# Replacements in a minibinder against dynein light chain roadblock

The starting design is a 90-residue minibinder that threads a strand between two strands of its target, dynein light chain roadblock, and lays a helix on either side. Every structure here is computed, and each verdict on binding comes from a prediction rather than a measurement.

Target sequence: MAEVEETLKRIQSQNGVQGIIIVNAEGIPIKTTLDNASTVQYAGLIHQLVMKARSTVRDIDPQNDLTFLRIRSKKNEIMIAPGESEHIRTIS

Starting binder: SPELTPEEIRKKIQKLKEKLDKKDKKKDEKKELKKEIKKLLDKLMAKYYKMAEKQGGHYIVIAVADPNNIKSGEQLEELQKLLQKEANAQ

Predicted starting complex, target first:
């Protein structure tokens, strides 16, 4: 869709952004700008990390939900936005 | 069954990576192992794309960046907003 492609272009155009991976709730990559090796590596590892982080946030406060996770290391800045829970979208 | 599952493909890739890490391998042997790993990664991604056609629910958007080129909190905030917008656009 045009709106999705525009947002992805804006993210990719930011200085220092090396790539973007989109995964579904199951951790399956559905879109990537990186090579297959990097995509598989990031998708699997990051999905596991996000599930644990979401669980931690909810265990501390069941009314809360993870909205953003940022990991800075020597070589990478990994920015992770999990989408809003489907439960929130369907209640109203 | 003759078709490997994603888990079976991942295990084969891991075993090949372990072989690649052994220091006594010759250049030609390393090149062949890398070629085989690439073929398996391509096969795995093809299977993932087929599985993704059945998707529902929300997405996780991952951006990988060089920390030396992210120079300000304002830049980080803009990236966060864009990533969150994409994740919720589904």
């Amino acid at each position: 869709m045009a709106e999705v492609e525009e947002t992805l272009k804006r993210i990719q155009s930011q200085n220092g952004v090396q790539g973007i991976i989109i995964v579904n709730a199951e951790g399956i990559p559905i879109k990537t700008t990186l090579d297959n090796a990097s995509t598989v590596q990031y998708a699997g590892l990051i999905h596991q990390l996000v599930m644990k982080a979401r669980s931690t946030v909810r265990d501390i406060d069941p009314q809360n939900d993870l909205t953003f996770l940022r990991i800075r290391s020597k070589k990478n800045e990994i920015m992770i936005a999990p989408g809003e829970s489907e439960h929130i979208r369907t209640i109203s | 069954s003759p078709e490997l599952t994603p888990e079976e493909i991942r295990k084969k890739i891991q075993k090949l990576k372990e072989k690649l890490d052994k220091k006594d391998k010759k250049k030609d042997e390393k090149k062949e192992l890398k070629k085989e790993i690439k073929k398996l990664l391509d096969k795995l991604m093809a299977k993932y794309y087929k599985m993704a056609e059945k998707q529902g629910g929300h997405y996780i958007v991952i951006a990988v960046a060089d920390p030396n080129n992210i120079k300000s909190g304002e830049q980080l905030e803009e990236l966060q907003k864009l990533l969150q917008k994409e994740a919720n656009a589904q």

The binder strand, residues 60 to 65, forms backbone hydrogen bonds with target Gln18 to Val23 and Glu77 to Ala81. Binder helix 2 covers target Ile28 to Val40, while helix 3 lies over target Ile11, Phe68 and Met79. All replacements are in the binder, and each mutant is compared with the parent sequence, the best design so far.

## Isoleucine 60 to valine, valine 61 to isoleucine, leucine 83 to isoleucine

Ile60 touches target Val23, Val50 and Pro82; Val61 touches target Ile22; Leu83 covers target Ile11, Phe68 and Met79. Computed binding goes up, and this mutant becomes the parent sequence. Val60 gives up Val50, Ile61 reaches Ile11, and Ile83 keeps the same partners. The branched side chains may fit better together.

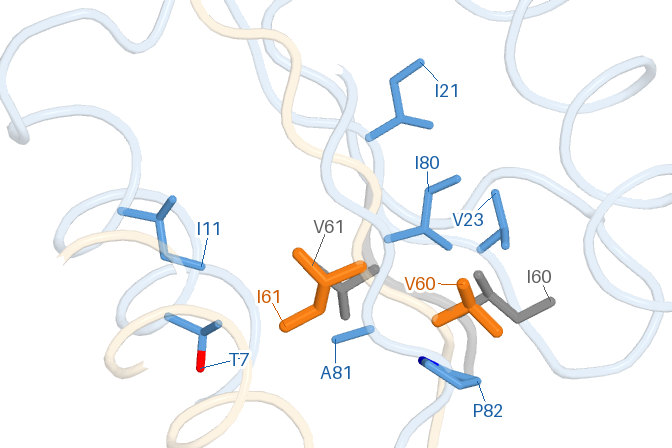
Isoleucine 60 to valine and valine 61 to isoleucine near target Ile11, Val23 and Pro82, with old side chains gray, new ones orange and target residues blue. Throughout, dashed lines are the polar contacts of just the one model drawn; the description keeps to bonds found in a majority of the models.

## Glutamate 86 to tryptophan, alanine 87 to tyrosine

Glu86 hydrogen-bonds to target Thr7 and forms a salt bridge with target Arg10; Ala87 grazes target Ala81. The pair is predicted to be deleterious. The binder repositions, with Trp86 meeting target Met1 and Tyr87 finding no lasting partner. The rings probably cannot make up for the lost polar bonds.

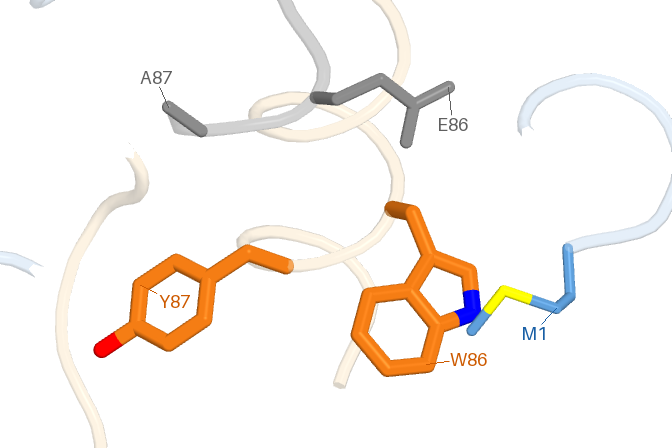
Glutamate 86 to tryptophan and alanine 87 to tyrosine near target Met1, with the old binder overlaid on the new pose.

## Leucine 44 to glutamate, isoleucine 62 to lysine, alanine 87 to glutamate

Leu44 rests against target Val40, Ile62 against target Ile46, and Ala87 near target Ala81. Computed binding drops sharply. The calculation finds no reliable placement for the binder, plausibly because burying charges against nonpolar surface is costly.

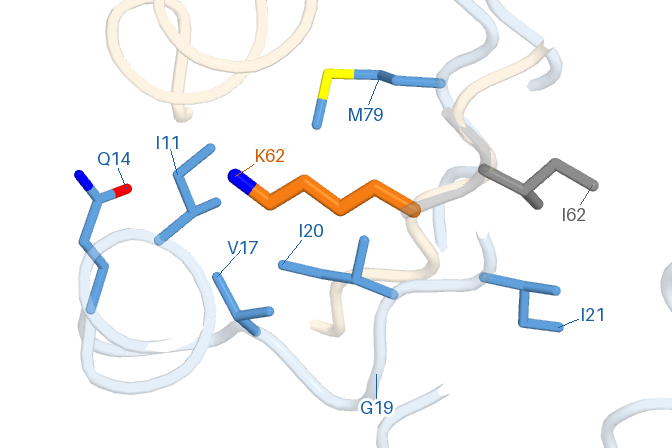
Isoleucine 62 to lysine, with target Ile11, Ile20, Ile21 and Met79.

## Leucine 41 to tyrosine, alanine 65 to valine

Leu41 touches target Asn36, Ala37 and Val40; Ala65 pairs with target Glu77 through its backbone. The calculation favors this mutant, and both replacements carry forward. Tyr41 keeps the same neighbors, while Val65 adds contact with target Met79, perhaps filling spare room.

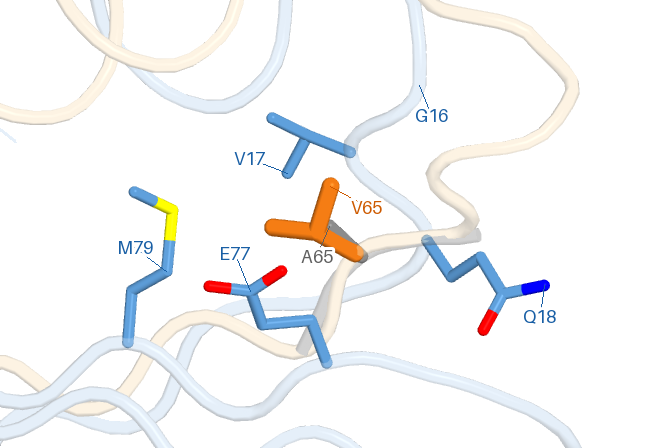
Alanine 65 to valine beside target Val17, Glu77 and Met79.

## Aspartate 42 to threonine, glutamine 80 to tyrosine, isoleucine 83 to methionine

Asp42 hydrogen-bonds to target Asn36 and Gln80 to target Arg70; Ile83 covers target Ile11, Phe68 and Met79. Computed binding goes down. Both hydrogen bonds disappear, and Met83 trades Phe68 for target Ile80 and Ala81. These contacts do not single out a cause.

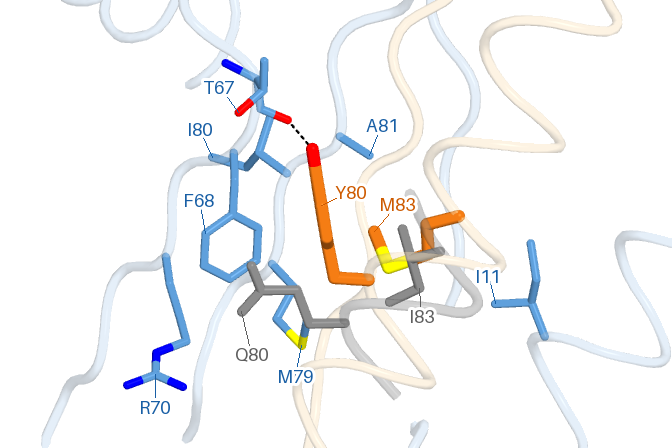
Isoleucine 83 to methionine and glutamine 80 to tyrosine around target Ile11, Phe68, Arg70 and Met79.

## Isoleucine 61 to tyrosine, alanine 63 to phenylalanine, valine 65 to histidine, asparagine 69 to leucine

Ile61, Ala63 and Val65 pair with target Ala81, Met79 and Glu77; Asn69 brushes target Asn15. The mutant is strongly disfavored by the calculation. The strand slips, so the new rings pair with target Ile21, Gly19 and Gly16 instead, suggesting that they overfill the original sites.

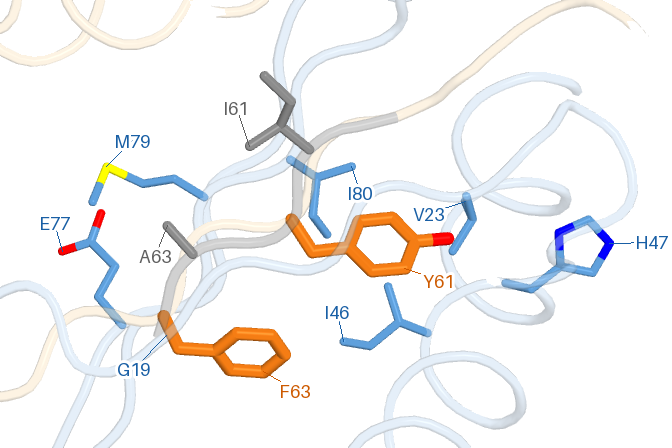
Isoleucine 61 to tyrosine and alanine 63 to phenylalanine among target Gly19, Val23, Ile46 and Ile80.

## Glutamine 55 to asparagine, isoleucine 61 to glutamate, alanine 63 to phenylalanine, glutamine 80 to isoleucine

Gln55 and Gln80 hydrogen-bond to target Asn24 and Arg70, Ile61 touches target Ile11, and Ala63 contributes backbone pairing. Computed binding falls steeply. Both side-chain hydrogen bonds go, Glu61 loses Ile11, and Phe63 presses against target Ile11, Ile20 and Met79. Charge and bulk in this nonpolar groove are likely liabilities.

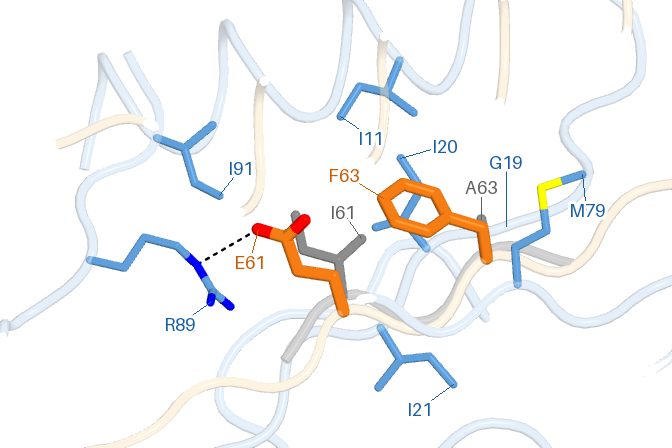
Isoleucine 61 to glutamate and alanine 63 to phenylalanine near target Ile11, Ile20 and Met79.

## Glutamine 80 to leucine, isoleucine 83 to tryptophan, glutamine 84 to methionine

All three old residues touch target Phe68, and Gln80 also bonds to target Arg70. The set is predicted to be neutral and is not kept. Leu80 takes over the partners of Ile83, while Trp83 moves to target Val4, Leu8 and Ile22. Gains and losses may cancel.

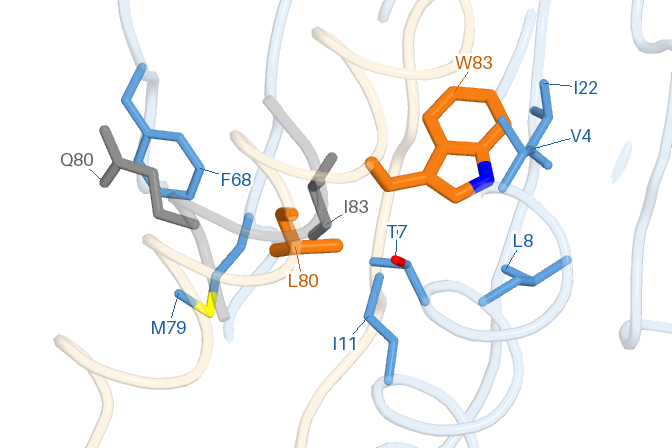
Isoleucine 83 to tryptophan and glutamine 80 to leucine near target Leu8, Ile11 and Phe68, with the old binder overlaid on the new pose.

## Tyrosine 41 to phenylalanine, tyrosine 59 to lysine, leucine 79 to isoleucine

Tyr41 lies on target Val40 and its neighbors; Tyr59 spans target Val4, Ile22, Asn24 and Ile30; Leu79 meets target Gln14, Val17 and Met79. The calculation disfavors the combination. Phe41 and Ile79 keep their partners, but Lys59 retains only Ile22, adding a backbone bond to target Gly83. Its charge may suit this nonpolar spot poorly.

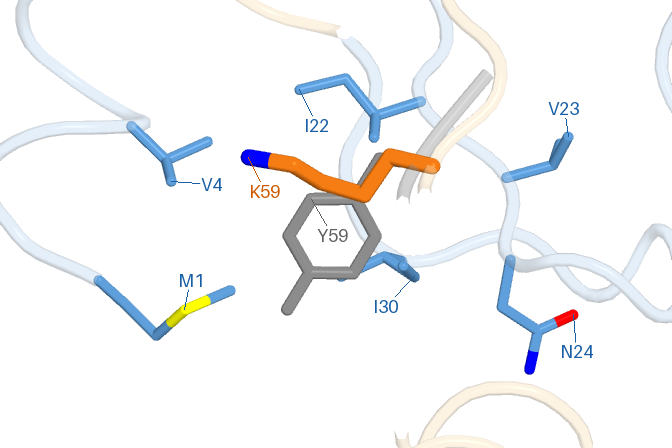
Tyrosine 59 to lysine near target Val4, Ile22 and Ile30.

## Tyrosine 48 to leucine, glutamine 55 to serine, histidine 58 to proline

Tyr48 covers target Ile28 and Pro29, Gln55 bonds to target Asn24, and His58 touches target Ala25. This mutant is predicted to be beneficial and becomes the parent sequence. Leu48 and Ser55 preserve those interactions, while Pro58 meets target Gly83 and Glu84. Proline may steady the loop entering the strand.

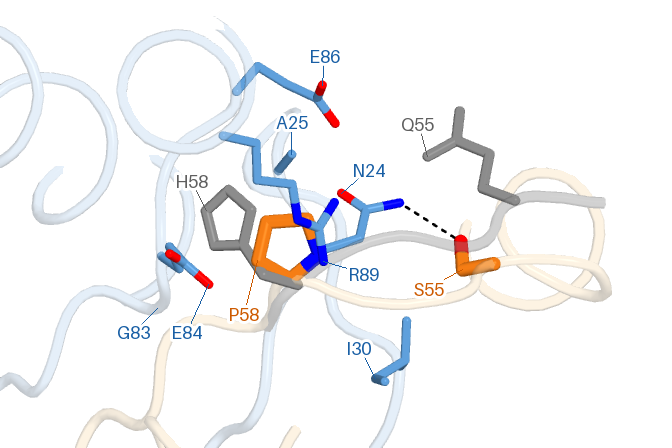
Histidine 58 to proline and glutamine 55 to serine near target Asn24, Ala25 and Gly83.

## Proline 58 to alanine, tyrosine 59 to lysine, alanine 63 to phenylalanine, valine 65 to leucine

Pro58 touches target Gly83, Tyr59 the patch around target Ile22, and Ala63 and Val65 adjoin target Met79. Computed binding goes down sharply. Lys59 loses target Val4 and Asn24, while Phe63 and Leu65 both reach target Val17. Every Phe63 mutant fares very poorly, hinting at crowding, though that replacement is never isolated.

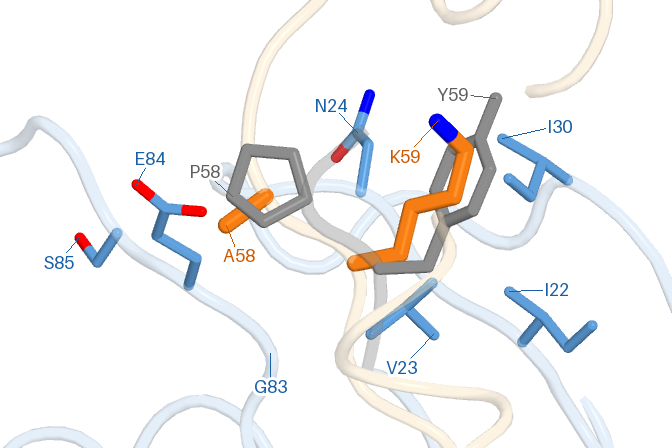
Tyrosine 59 to lysine and proline 58 to alanine near target Ile22, Ile30 and Gly83.

## Serine 55 to asparagine, tyrosine 59 to tryptophan, glutamate 86 to tyrosine

Ser55 bonds to target Asn24, Tyr59 covers target Val4, Ile22 and Ile30, and Glu86 engages target Thr7 and Arg10. The prediction is strongly deleterious. Trp59 loses Val4, and Tyr86 spreads from there to target Ile11. The polar bonds at 55 and 86 vanish, probably outweighing the new nonpolar contact.

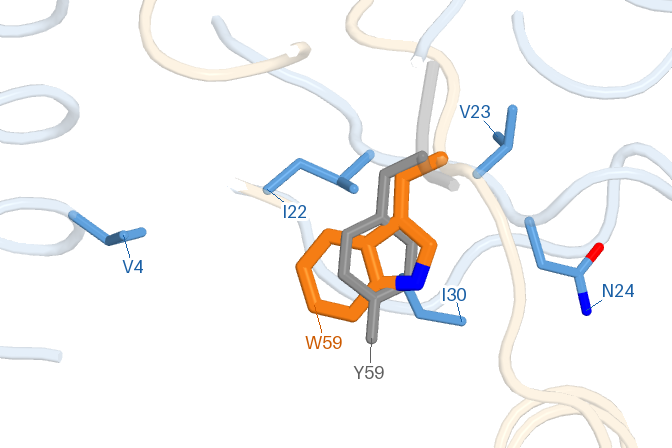
Tyrosine 59 to tryptophan beside target Ile22, Asn24 and Ile30.

## Alanine 52 to tyrosine, valine 60 to tyrosine

Ala52 touches target Ile28; Val60 sits against target Val23 and Pro82. The calculation heavily disfavors this pair. Tyr52 has no stable contact, and although Tyr60 hydrogen-bonds to target His47, binder Ile62 loses side-chain contact with target Ile21. The rings may be too large here.

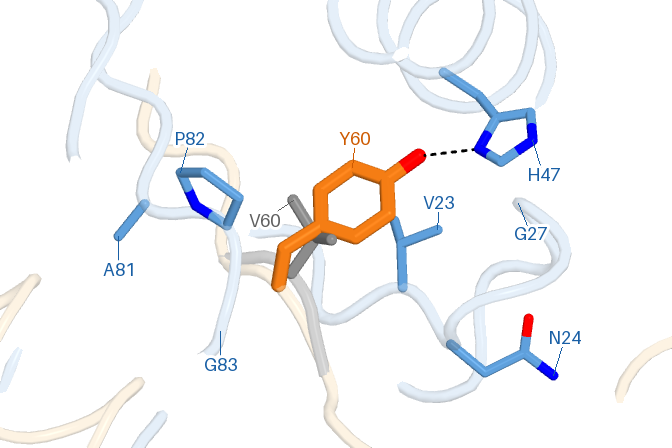
Valine 60 to tyrosine among target Val23, His47 and Pro82.

## Tyrosine 59 to isoleucine, valine 64 to isoleucine, asparagine 69 to lysine, glutamine 84 to arginine

Tyr59 covers the target Ile22 patch, Val64 touches target Tyr42 and Asn76, Asn69 skims target Asn15, and Gln84 meets target Thr67 and Phe68. Computed binding goes up, and all four replacements enter the parent sequence. Ile64 and Arg84 keep their neighbors, and the Lys69 backbone bonds to Asn15. Ile59 retains only Ile22 and its backbone bond, so the ring's wider reach appears dispensable. Ile64 may fill its site more snugly.

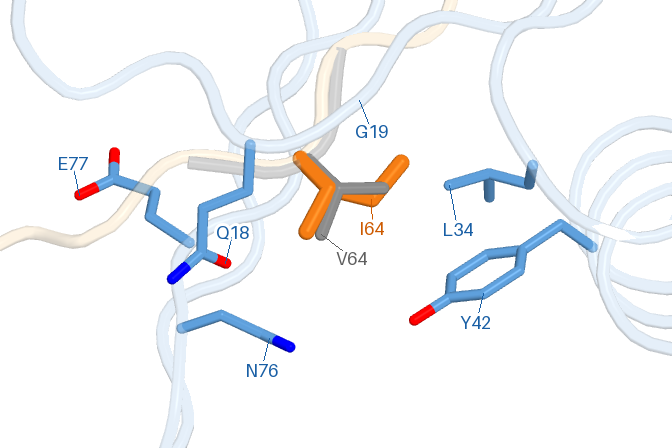
Valine 64 to isoleucine near target Gln18, Tyr42 and Asn76.

## Serine 55 to leucine, proline 58 to phenylalanine, leucine 76 to tyrosine

Ser55 bonds to target Asn24, Pro58 touches target Gly83, and Leu76 touches target Arg70 and Met79. The mutant is predicted to be deleterious. Phe58 reaches target Ser85 and Tyr76 bonds to target Arg72 and Glu77, but Leu55 loses the Asn24 bond. That loss, or a looser loop, may dominate.

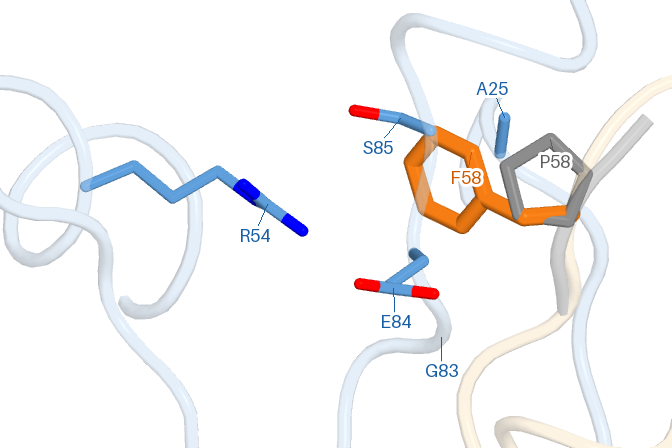
Proline 58 to phenylalanine near target Ala25, Gly83 and Ser85.

## Tyrosine 49 to aspartate, leucine 76 to glutamate, glutamine 80 to glutamate

Tyr49 covers target Pro29 and Ile30, Leu76 touches target Arg70 and Met79, and Gln80 touches target Phe68. Computed binding declines. Glu76 forms salt bridges with target Arg70 and Arg72 but approaches target Glu77, and Asp49 largely uncovers its patch. Repulsion and lost nonpolar contact are plausible costs.

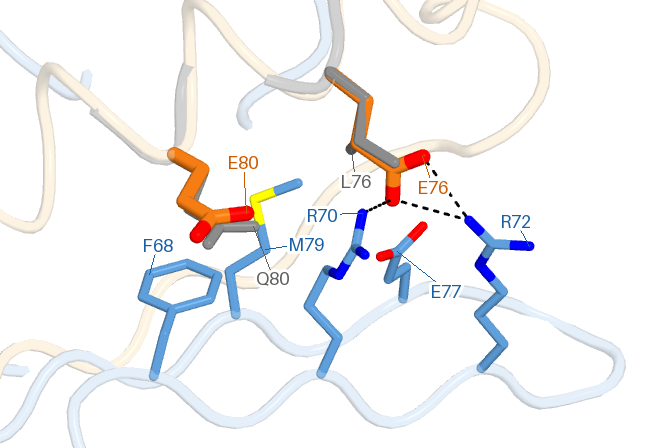
Leucine 76 to glutamate and glutamine 80 to glutamate near target Phe68, Arg70, Arg72 and Glu77.

## Glutamate 3 to asparagine, aspartate 42 to alanine, glutamate 53 to alanine, glutamine 90 to asparagine

Glu3 and Glu53 have no lasting target partners; Asp42 bonds to target Asn36 and Gln90 to target Thr7. Computed binding is essentially unchanged, so the parent sequence stays. Asn90 preserves its bond, while Ala42 loses one that is apparently expendable.

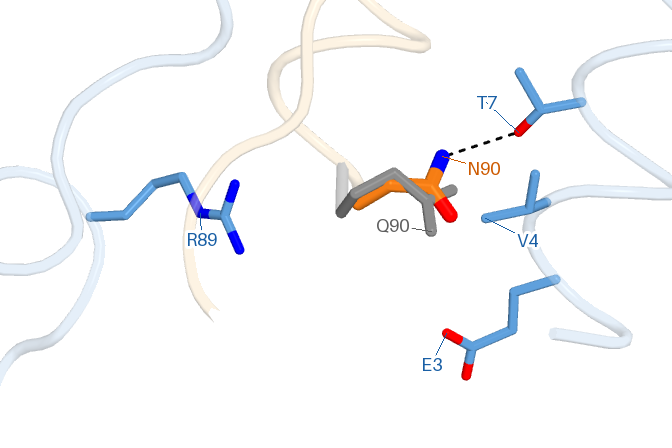
Glutamine 90 to asparagine near target Val4 and Thr7.

## The final design and what the target wants

The best design is the mutant that introduces Ile59, Ile64, Lys69 and Arg84, and its predicted binding is far better than that of the start.

Final binder: SPELTPEEIRKKIQKLKEKLDKKDKKKDEKKELKKEIKKLYDKLMAKLYKMAEKSGGPIVIIAIVDPNKIKSGEQLEELQKLIRKEANAQ

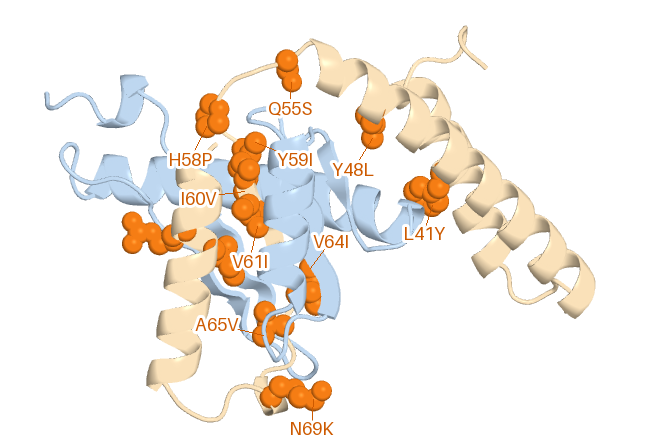
The final complex, with the target pale blue, the binder pale orange and side chains that differ from the start shown as orange spheres.

Because replacements come in groups, individual preferences remain inferences. The predictions favor a backbone-paired central strand with compact nonpolar side chains: binder Val60, Ile61, Ile62, Ala63, Ile64 and Val65, preceded by Pro58 and Ile59. They also favor nonpolar cover from binder Tyr41, Leu44, Met45, Leu48 and Tyr49 over target Ile28 to Val40, and from binder Leu76, Leu79 and Ile83 around target Met79.

The polar links most worth keeping appear to be binder Ser55 to target Asn24 and binder Glu86 to target Thr7 and Arg10. The calculation disfavors mutants with rings or charges in the strand, lysine at 59, or acids over the nonpolar patches, even when they create new contacts.